Tuning a nanobody against a Deferrisoma camini tail protein

The target is a tail protein from Deferrisoma camini, or possibly one domain of it: MPDFKELGDITVQPGDLTVPYTFGLPACSSAIANDGSIPYGTTISSVVVTAEKADGTVATGLVASSSVASNVVTVNLTYPSTGDGTYHLEFVCTLNTGAKIEFDFNRVKVRDR

The starting binder is a 125-residue nanobody: QVQLVESGGGSVQAGGSLRLSCVASGDIFSIRTMGWFRQAPGKEREGVAALNTRGGNTYYADSVKGRFTVSLDNAKNTVYLQMNSLKPEDTALYYCAATKLKLIGPILPSLFDYWGQGTQVTVSA

Folding the sequences together gives this model.
């Protein structure tokens, strides 16, 4: 299962059913310093996954559902009603400490053809 | 590996303004959130304001909303805190801080890895 930072582009085409994609959120292995991943010794309590088009406008229908287990997020993607383009996924993680951290995946390519 | 240097502190009468600057250097491309904390004598260090580098979220403590503005000059690798309508209760040592985490909402000192030495702000009646 590819780590979030190493995952390549995702392509969504018309006619596809809802397709699950897994995102491994990186976890810090160092007790000393944060590296931009989930801080050492913390756990994810919840994740909210939302989408927008690359220009920041509303995306509708791309994210059908999502769930999290440990540091793995499953996002069910479907062809959005807002059509072709590049879409950004935003993963807002609430940690067991109450802190909120966002991860962005900006490589969803939605193509009519 | 990241160095932060604050400047712009000083003394001002209530109602006045100051602008704090924090110049970042070193391995700065990994930094996703920069912010300002303050600590008055006998009190815990508290988060004041923060922003995400390369766009994203901003945060302001309720006590400073509408009076303080955090901004970033990418060309100079400098984060600013514009402090207007200053009150005596704003008197504190102000610290610039940075983290690789992209934070949302209130900031806590434990989430930041890089710290400046602080610059004093004193607001007299």

Numbering runs sequentially along each chain, not by an antibody scheme. At the start, the binder's CDR3 lies along a target strand, its Lys102 and Ile104 pairing backbone to backbone with target Glu102 and Lys100, respectively. CDR3 also meets a target loop running from Ala33 to Pro39. All structures and outcomes here come from computation, not from an assay. Each design is compared with the baseline, the best one so far.

1. Annotation for p.Leu101Arg + p.Lys102Arg + p.Leu111Asn: predicted to be strongly affinity-reducing. In the baseline, binder Leu101 rests against target Asn34, Gly36, Pro39 and Ile101, while binder Lys102 forms salt bridges with target Glu102 and Asp104. The backbone of binder Leu111 hydrogen-bonds to target Asn34. The variant has no reliable pose. Arg102 preserves the charge, so a new charge against the largely nonpolar patch at binder position 101 is the likelier problem.

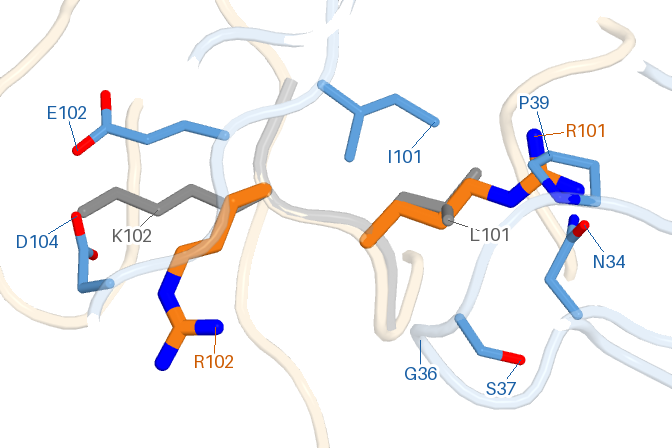
Binder p.Leu101Arg + p.Lys102Arg laid onto the baseline pose near target Pro39, Ile101, Glu102 and Asp104, with old side chains gray, new ones orange and target residues blue. Dashes in these pictures mark polar contacts in a single prediction; the text goes by what most predictions agree on, which may be fewer bonds.

2. The p.Phe29Ser + p.Ile104Phe + p.Asp113Ala variant is predicted to bind worse. Binder Phe104 keeps the backbone bond to target Lys100 but trades packing on Val92 for Glu102. Binder Ala113 cannot make the aspartate's hydrogen bonds to target Asn34, and position 29 has no steady contact either way. Binder Lys102 also loses its salt bridge to target Asp104. New packing by binder Leu103 and Leu111 apparently fails to compensate.

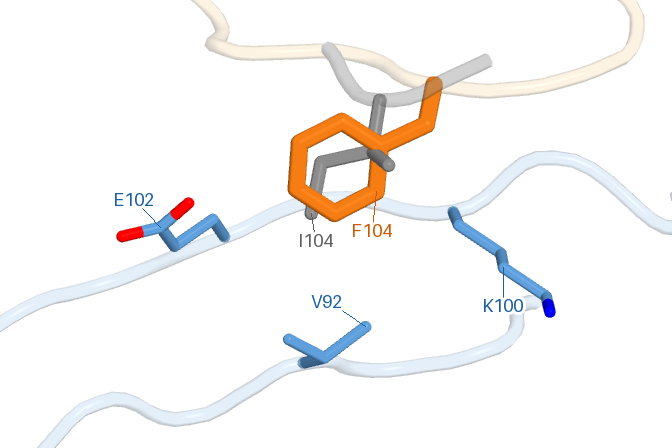
Binder p.Ile104Phe beside target Val92, Lys100 and Glu102.

3. With p.Thr99Arg + p.Lys100Arg + p.Asp113Gln, predicted binding weakens sharply. Binder Lys100 lies against target Asp35 in the baseline, Asp113 hydrogen-bonds to target Asn34, and Thr99 makes no lasting contact. The variant cannot be placed with confidence. Three larger side chains may crowd this end of CDR3 or change its shape.

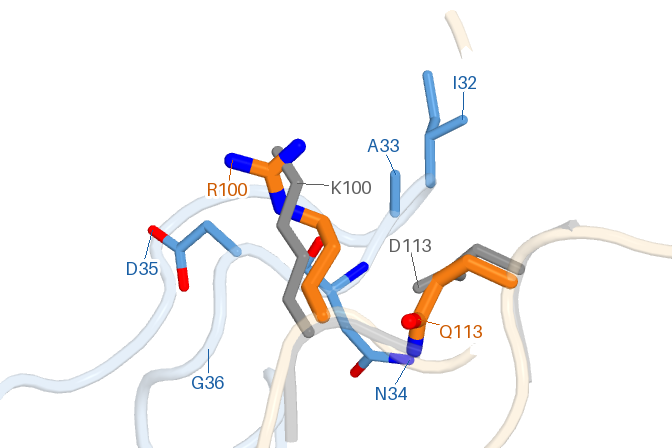
Binder p.Lys100Arg + p.Asp113Gln laid onto the baseline pose near target Ala33, Asn34 and Asp35.

4. Annotation for p.Leu101Val + p.Ile104Thr + p.Ser110Leu: a large predicted loss of affinity. No dependable pose emerges. Valine has less reach than binder Leu101 toward target Pro39 and Ile101, and threonine puts a hydroxyl where binder Ile104 covers target Val92. Both could erode hydrophobic packing. Binder Ser110 only brushes target Asn34 in the baseline.

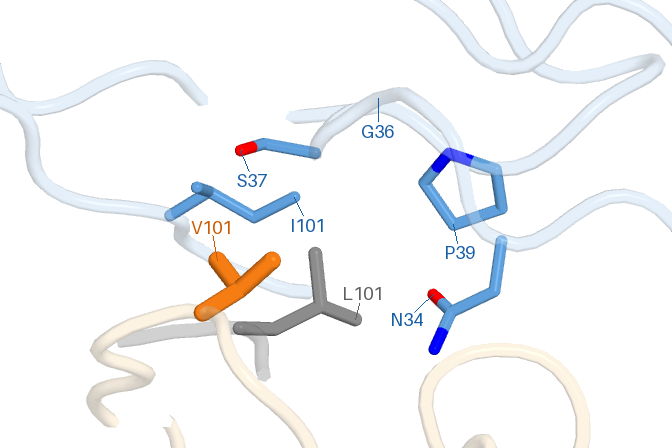
Binder p.Leu101Val with target Asn34, Gly36, Pro39 and Ile101.

5. The p.Arg32Tyr + p.Ile104Glu variant is expected to bind much worse. Its placement is uncertain. Glutamate brings a negative charge to where binder Ile104 packs against target Val92, close to the acidic target Glu90 and Glu102, which looks unfavorable. Binder Arg32 in CDR1 only grazes target Asp104, but losing its positive charge may add to the cost.

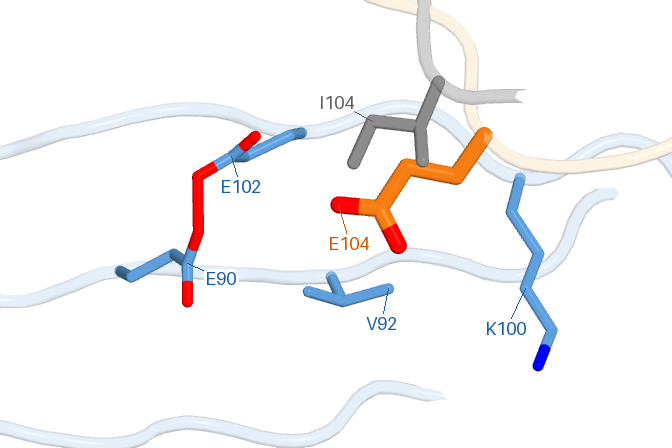
Binder p.Ile104Glu among target Glu90, Val92, Lys100 and Glu102.

6. With p.Leu103Asp + p.Ile104Phe + p.Leu111Phe, modelled binding drops steeply. No convincing complex forms. Binder Leu103 lightly touches target Lys100 and Ile101, and an aspartate there could be costly to bury. Phe104 may fit poorly over target Val92, as design 2 suggests, while the effect of replacing binder Leu111 beside target Asn34 cannot be separated out.

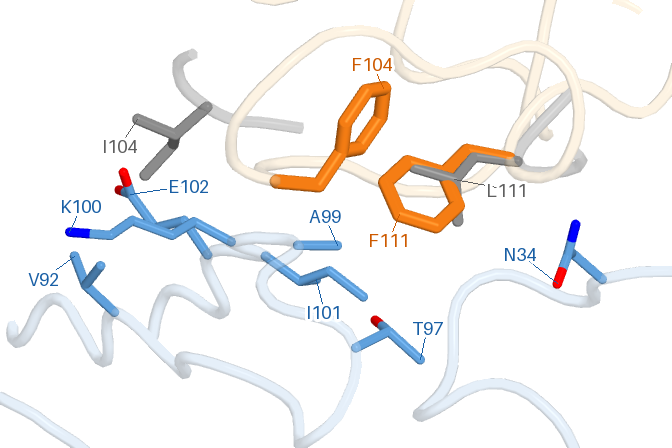
Binder p.Ile104Phe + p.Leu111Phe laid onto the baseline pose near target Asn34, Val92, Ala99 and Lys100.

7. Annotation for p.Asn57Ser + p.Leu111Tyr: predicted to be affinity-enhancing. Binder Leu111 offered a backbone bond to target Asn34, whereas Tyr111 packs against target Ala99 and hydrogen-bonds to its backbone. In CDR2, Ser57 gives up only a faint touch on target Glu102, so the tyrosine probably supplies the gain. This comes despite binder Ile104 slipping off target Val92 and Asp113 losing its bond to the target Asn34 backbone. Both substitutions join the baseline.

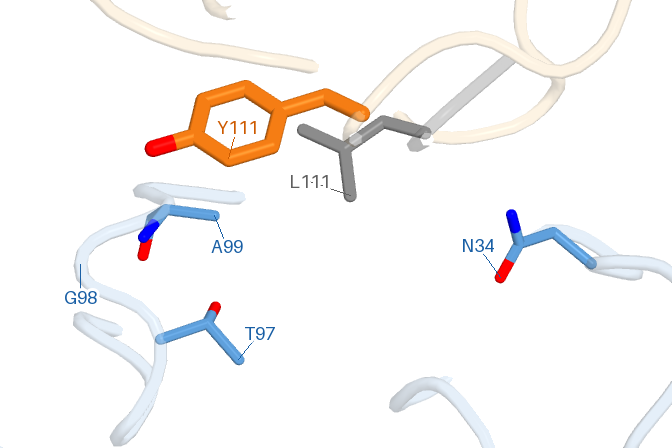
Binder p.Leu111Tyr with target Asn34, Thr97, Gly98 and Ala99.

8. The p.Leu101Val + p.Tyr111Phe variant binds far worse, according to the prediction. It finds no trustworthy pose. Phenylalanine lacks the hydroxyl that presumably links binder Tyr111 to the target Ala99 backbone, and valine shortens the side chain lying on target Gly36, Pro39 and Ile101. Val101 also appears in design 4, so the hydroxyl's importance is plausible but unproven.

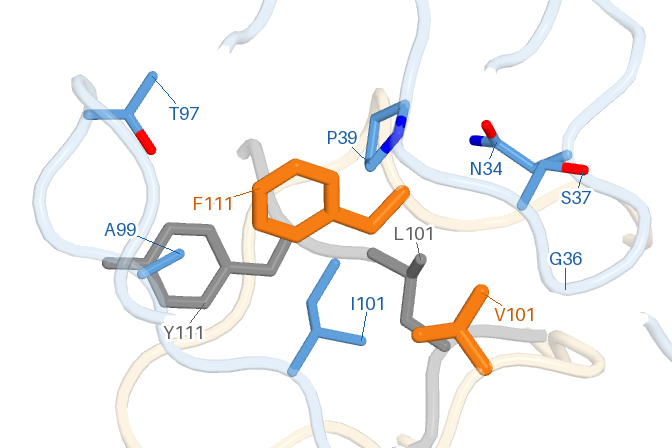
Binder p.Leu101Val + p.Tyr111Phe near target Gly36, Pro39, Ala99 and Ile101.

9. With p.Arg32Ile + p.Leu101His, computed binding falls a long way. The binder's position becomes unreliable. Binder Arg32 has no steady partner in this baseline, which points toward position 101. Histidine is more polar than leucine and may be a poor cover for target Pro39 and Ile101, though an indirect role for the arginine remains possible.

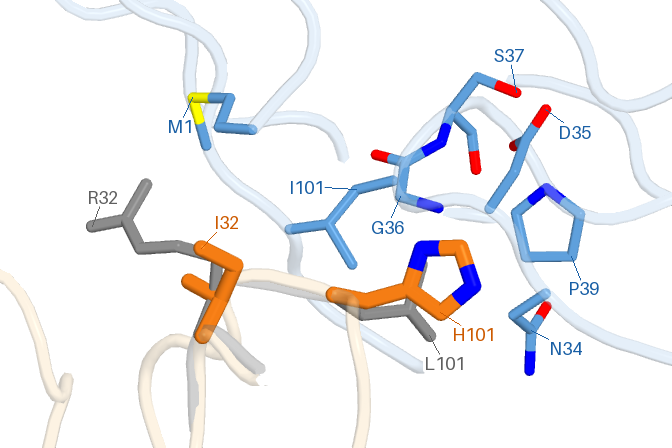
Binder p.Arg32Ile + p.Leu101His laid onto the baseline pose near target Met1, Gly36, Pro39 and Ile101.

10. Annotation for p.Leu101Tyr + p.Ser110Glu: a predicted gain in affinity. Binder Tyr101 keeps target Pro39 and Ile101 and exchanges Gly36 for Ser37 and Ile38. A broad aromatic face seems to suit this patch, and binder position 110 has no stable contact before or after. Binder Arg32 gains a salt bridge to target Asp3, Lys100 moves from target Asp35 to Asn34 and the Gly36 backbone, and Asp113 lets go of target Asn34. Both substitutions are carried forward.

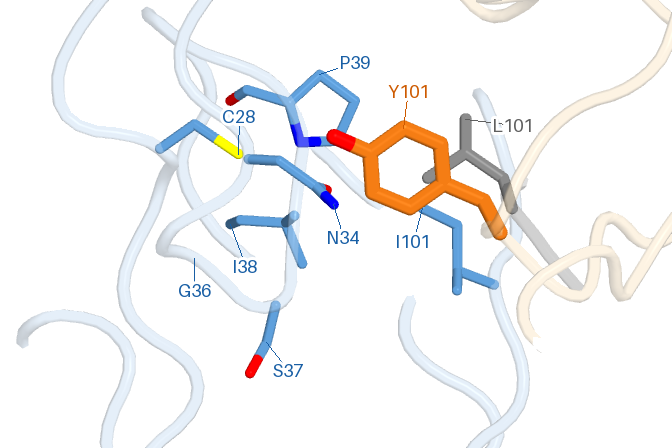
Binder p.Leu101Tyr with target Gly36, Ser37, Ile38, Pro39 and Ile101.

11. The p.Tyr101Met + p.Ile104Phe variant is predicted to bind much more weakly. No pose is well supported. Flexible methionine replaces the binder ring spread over target Ser37, Ile38, Pro39 and Ile101. Binder Ile104, which again touches target Val92 in this baseline, gives way to a bulkier side chain. Each design with Phe104 has fared worse, though always with other substitutions present.

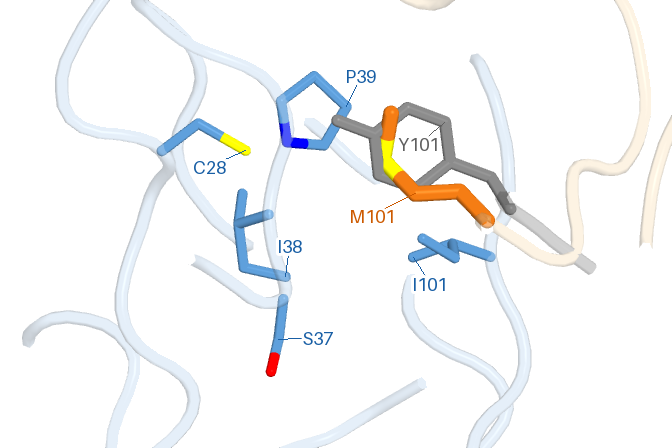
Binder p.Tyr101Met beside target Ser37, Ile38, Pro39 and Ile101.

12. With p.Leu108Ala + p.Asp113Ser + p.Tyr114His, predicted binding improves. None of these binder positions touches the target consistently, before or after, and Tyr101 actually loses its contact with target Ser37. The contacts do not explain the gain. A change in CDR3's preferred shape, or one less negative charge near an acidic target, could contribute. All three substitutions enter the baseline.

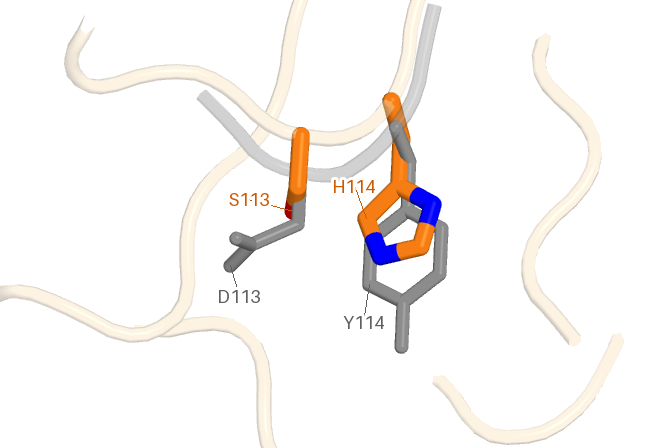
Binder p.Asp113Ser + p.Tyr114His, with no target residue close enough to draw.

13. Annotation for p.Arg54Asn + p.Lys102Phe: expected to reduce affinity severely. Binder Phe102 retains the backbone pairing and packing with target Glu102, but the lysine's salt bridges to Glu102 and Asp104 are gone. Binder position 54 merely swaps a glancing contact with target Met1 for one with Asp104. The lost charge pairing is the likeliest cause, although both substitutions remove a positive charge.

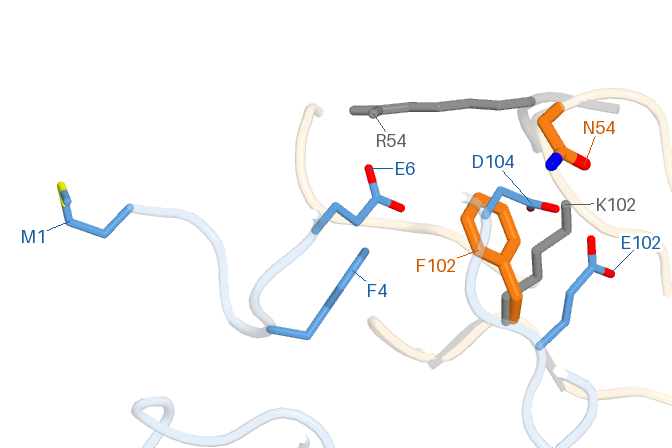
Binder p.Arg54Asn + p.Lys102Phe near target Met1, Glu102 and Asp104.

14. The p.Phe29Tyr + p.Arg32Leu + p.Tyr101Pro variant binds far worse in the model. It lacks a credible pose. Binder Arg32 now forms salt bridges with target Asp3 and Asp104, which leucine cannot do. Proline removes the binder's ring from target Ile38, Pro39 and Ile101 and may distort the backbone just before the strand pairing. Binder Phe29 only skims target Met1, so it is the weakest suspect.

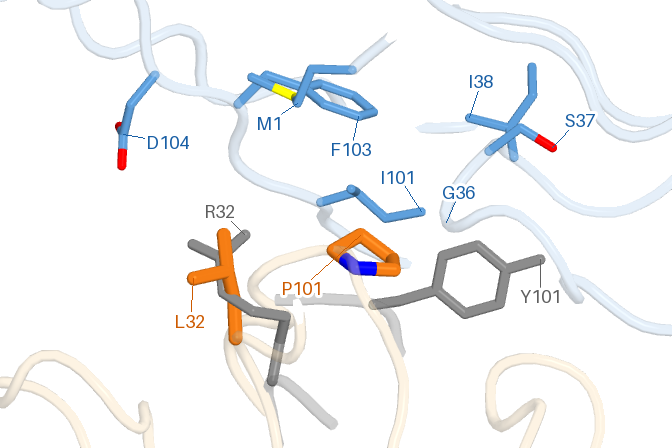
Binder p.Arg32Leu + p.Tyr101Pro with target Met1, Ile38, Ile101 and Asp104.

15. With p.Arg32Gly + p.Tyr111Arg, predicted binding weakens greatly. The complex is no longer well defined. Glycine cannot keep binder Arg32's salt bridges to target Asp3 and Asp104. Binder Tyr111 by now packs against target Pro39 and Ala99 and hydrogen-bonds to Thr97, and a flexible, charged arginine probably suits that uncharged surface poorly. Either change could account for the loss.

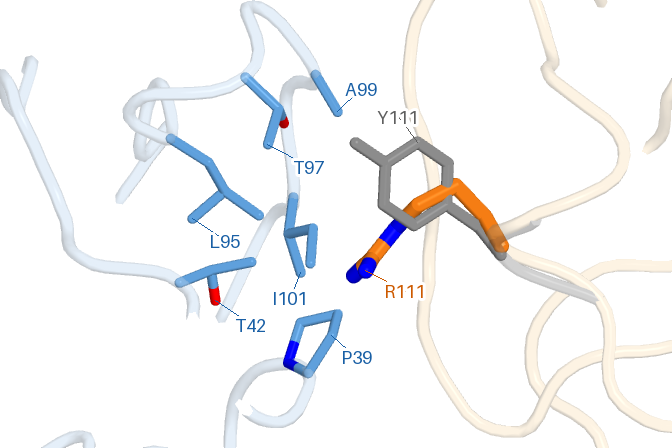
Binder p.Tyr111Arg laid onto the baseline pose near target Pro39, Thr97 and Ala99.

16. Annotation for p.Arg32Lys + p.Ile104Leu: predicted to be about affinity-neutral. Binder Lys32 keeps the salt bridge to target Asp3 but not the one to Asp104. Binder Leu104 reproduces isoleucine's packing on target Val92 and Glu102 and its backbone bond to Lys100. Preserving charge at one position and aliphatic bulk at the other seems sufficient. The baseline stays unchanged.

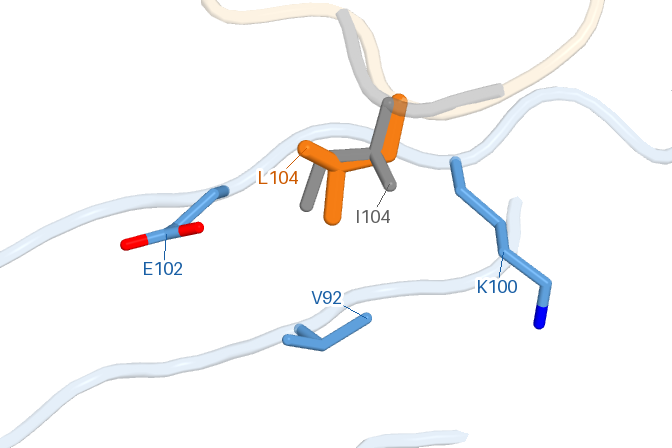
Binder p.Ile104Leu beside target Val92, Lys100 and Glu102.

The best overall is design 12, which has a confidently modelled interface and is predicted to bind far better than the start. It carries p.Asn57Ser + p.Leu101Tyr + p.Leu108Ala + p.Ser110Glu + p.Leu111Tyr + p.Asp113Ser + p.Tyr114His.

Its sequence is: QVQLVESGGGSVQAGGSLRLSCVASGDIFSIRTMGWFRQAPGKEREGVAALNTRGGSTYYADSVKGRFTVSLDNAKNTVYLQMNSLKPEDTALYYCAATKYKLIGPIAPEYFSHWGQGTQVTVSA

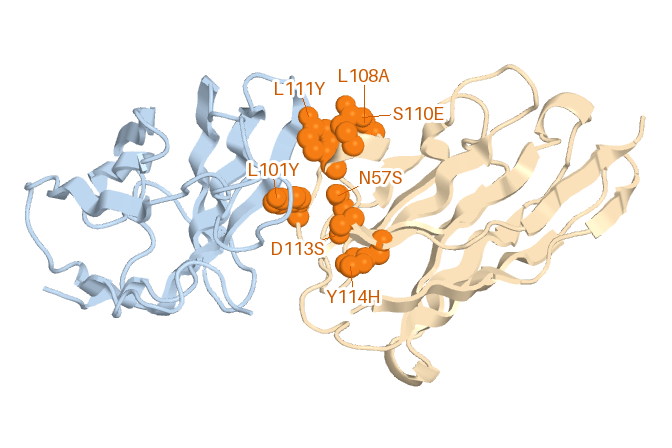
The whole final complex, with the target pale blue, the binder pale orange and side chains that differ from the start as orange spheres.

What does this target want? Every design combines substitutions, so preferences at individual positions are inferences. The predictions favor a CDR3 whose residues 102 and 104 pair with the backbone of target Glu102 and Lys100. They favor positive charge facing the acidic patch: binder Lys102 for target Glu102 and Asp104, and arginine or lysine at binder position 32 for target Asp3. Binder position 104 does best with isoleucine or leucine over target Val92.

Tyrosine is favored at binder position 101, against target Ile38, Pro39 and Ile101, and at position 111, where it packs on target Pro39 and Ala99 and hydrogen-bonds to Thr97. In support, binder Leu103 rests on target Ile101 and binder Lys100 bonds to the target Gly36 backbone. The early hydrogen bonds to target Asn34 appear dispensable.

On the binder, the predictions argue against removing the positive charge at 32 or 102, against short or charged side chains at 101, and against aromatic or polar ones at 104. Histidine, methionine and proline at 101, and phenylalanine, asparagine and arginine at 111, likewise appear only in designs predicted to bind much worse.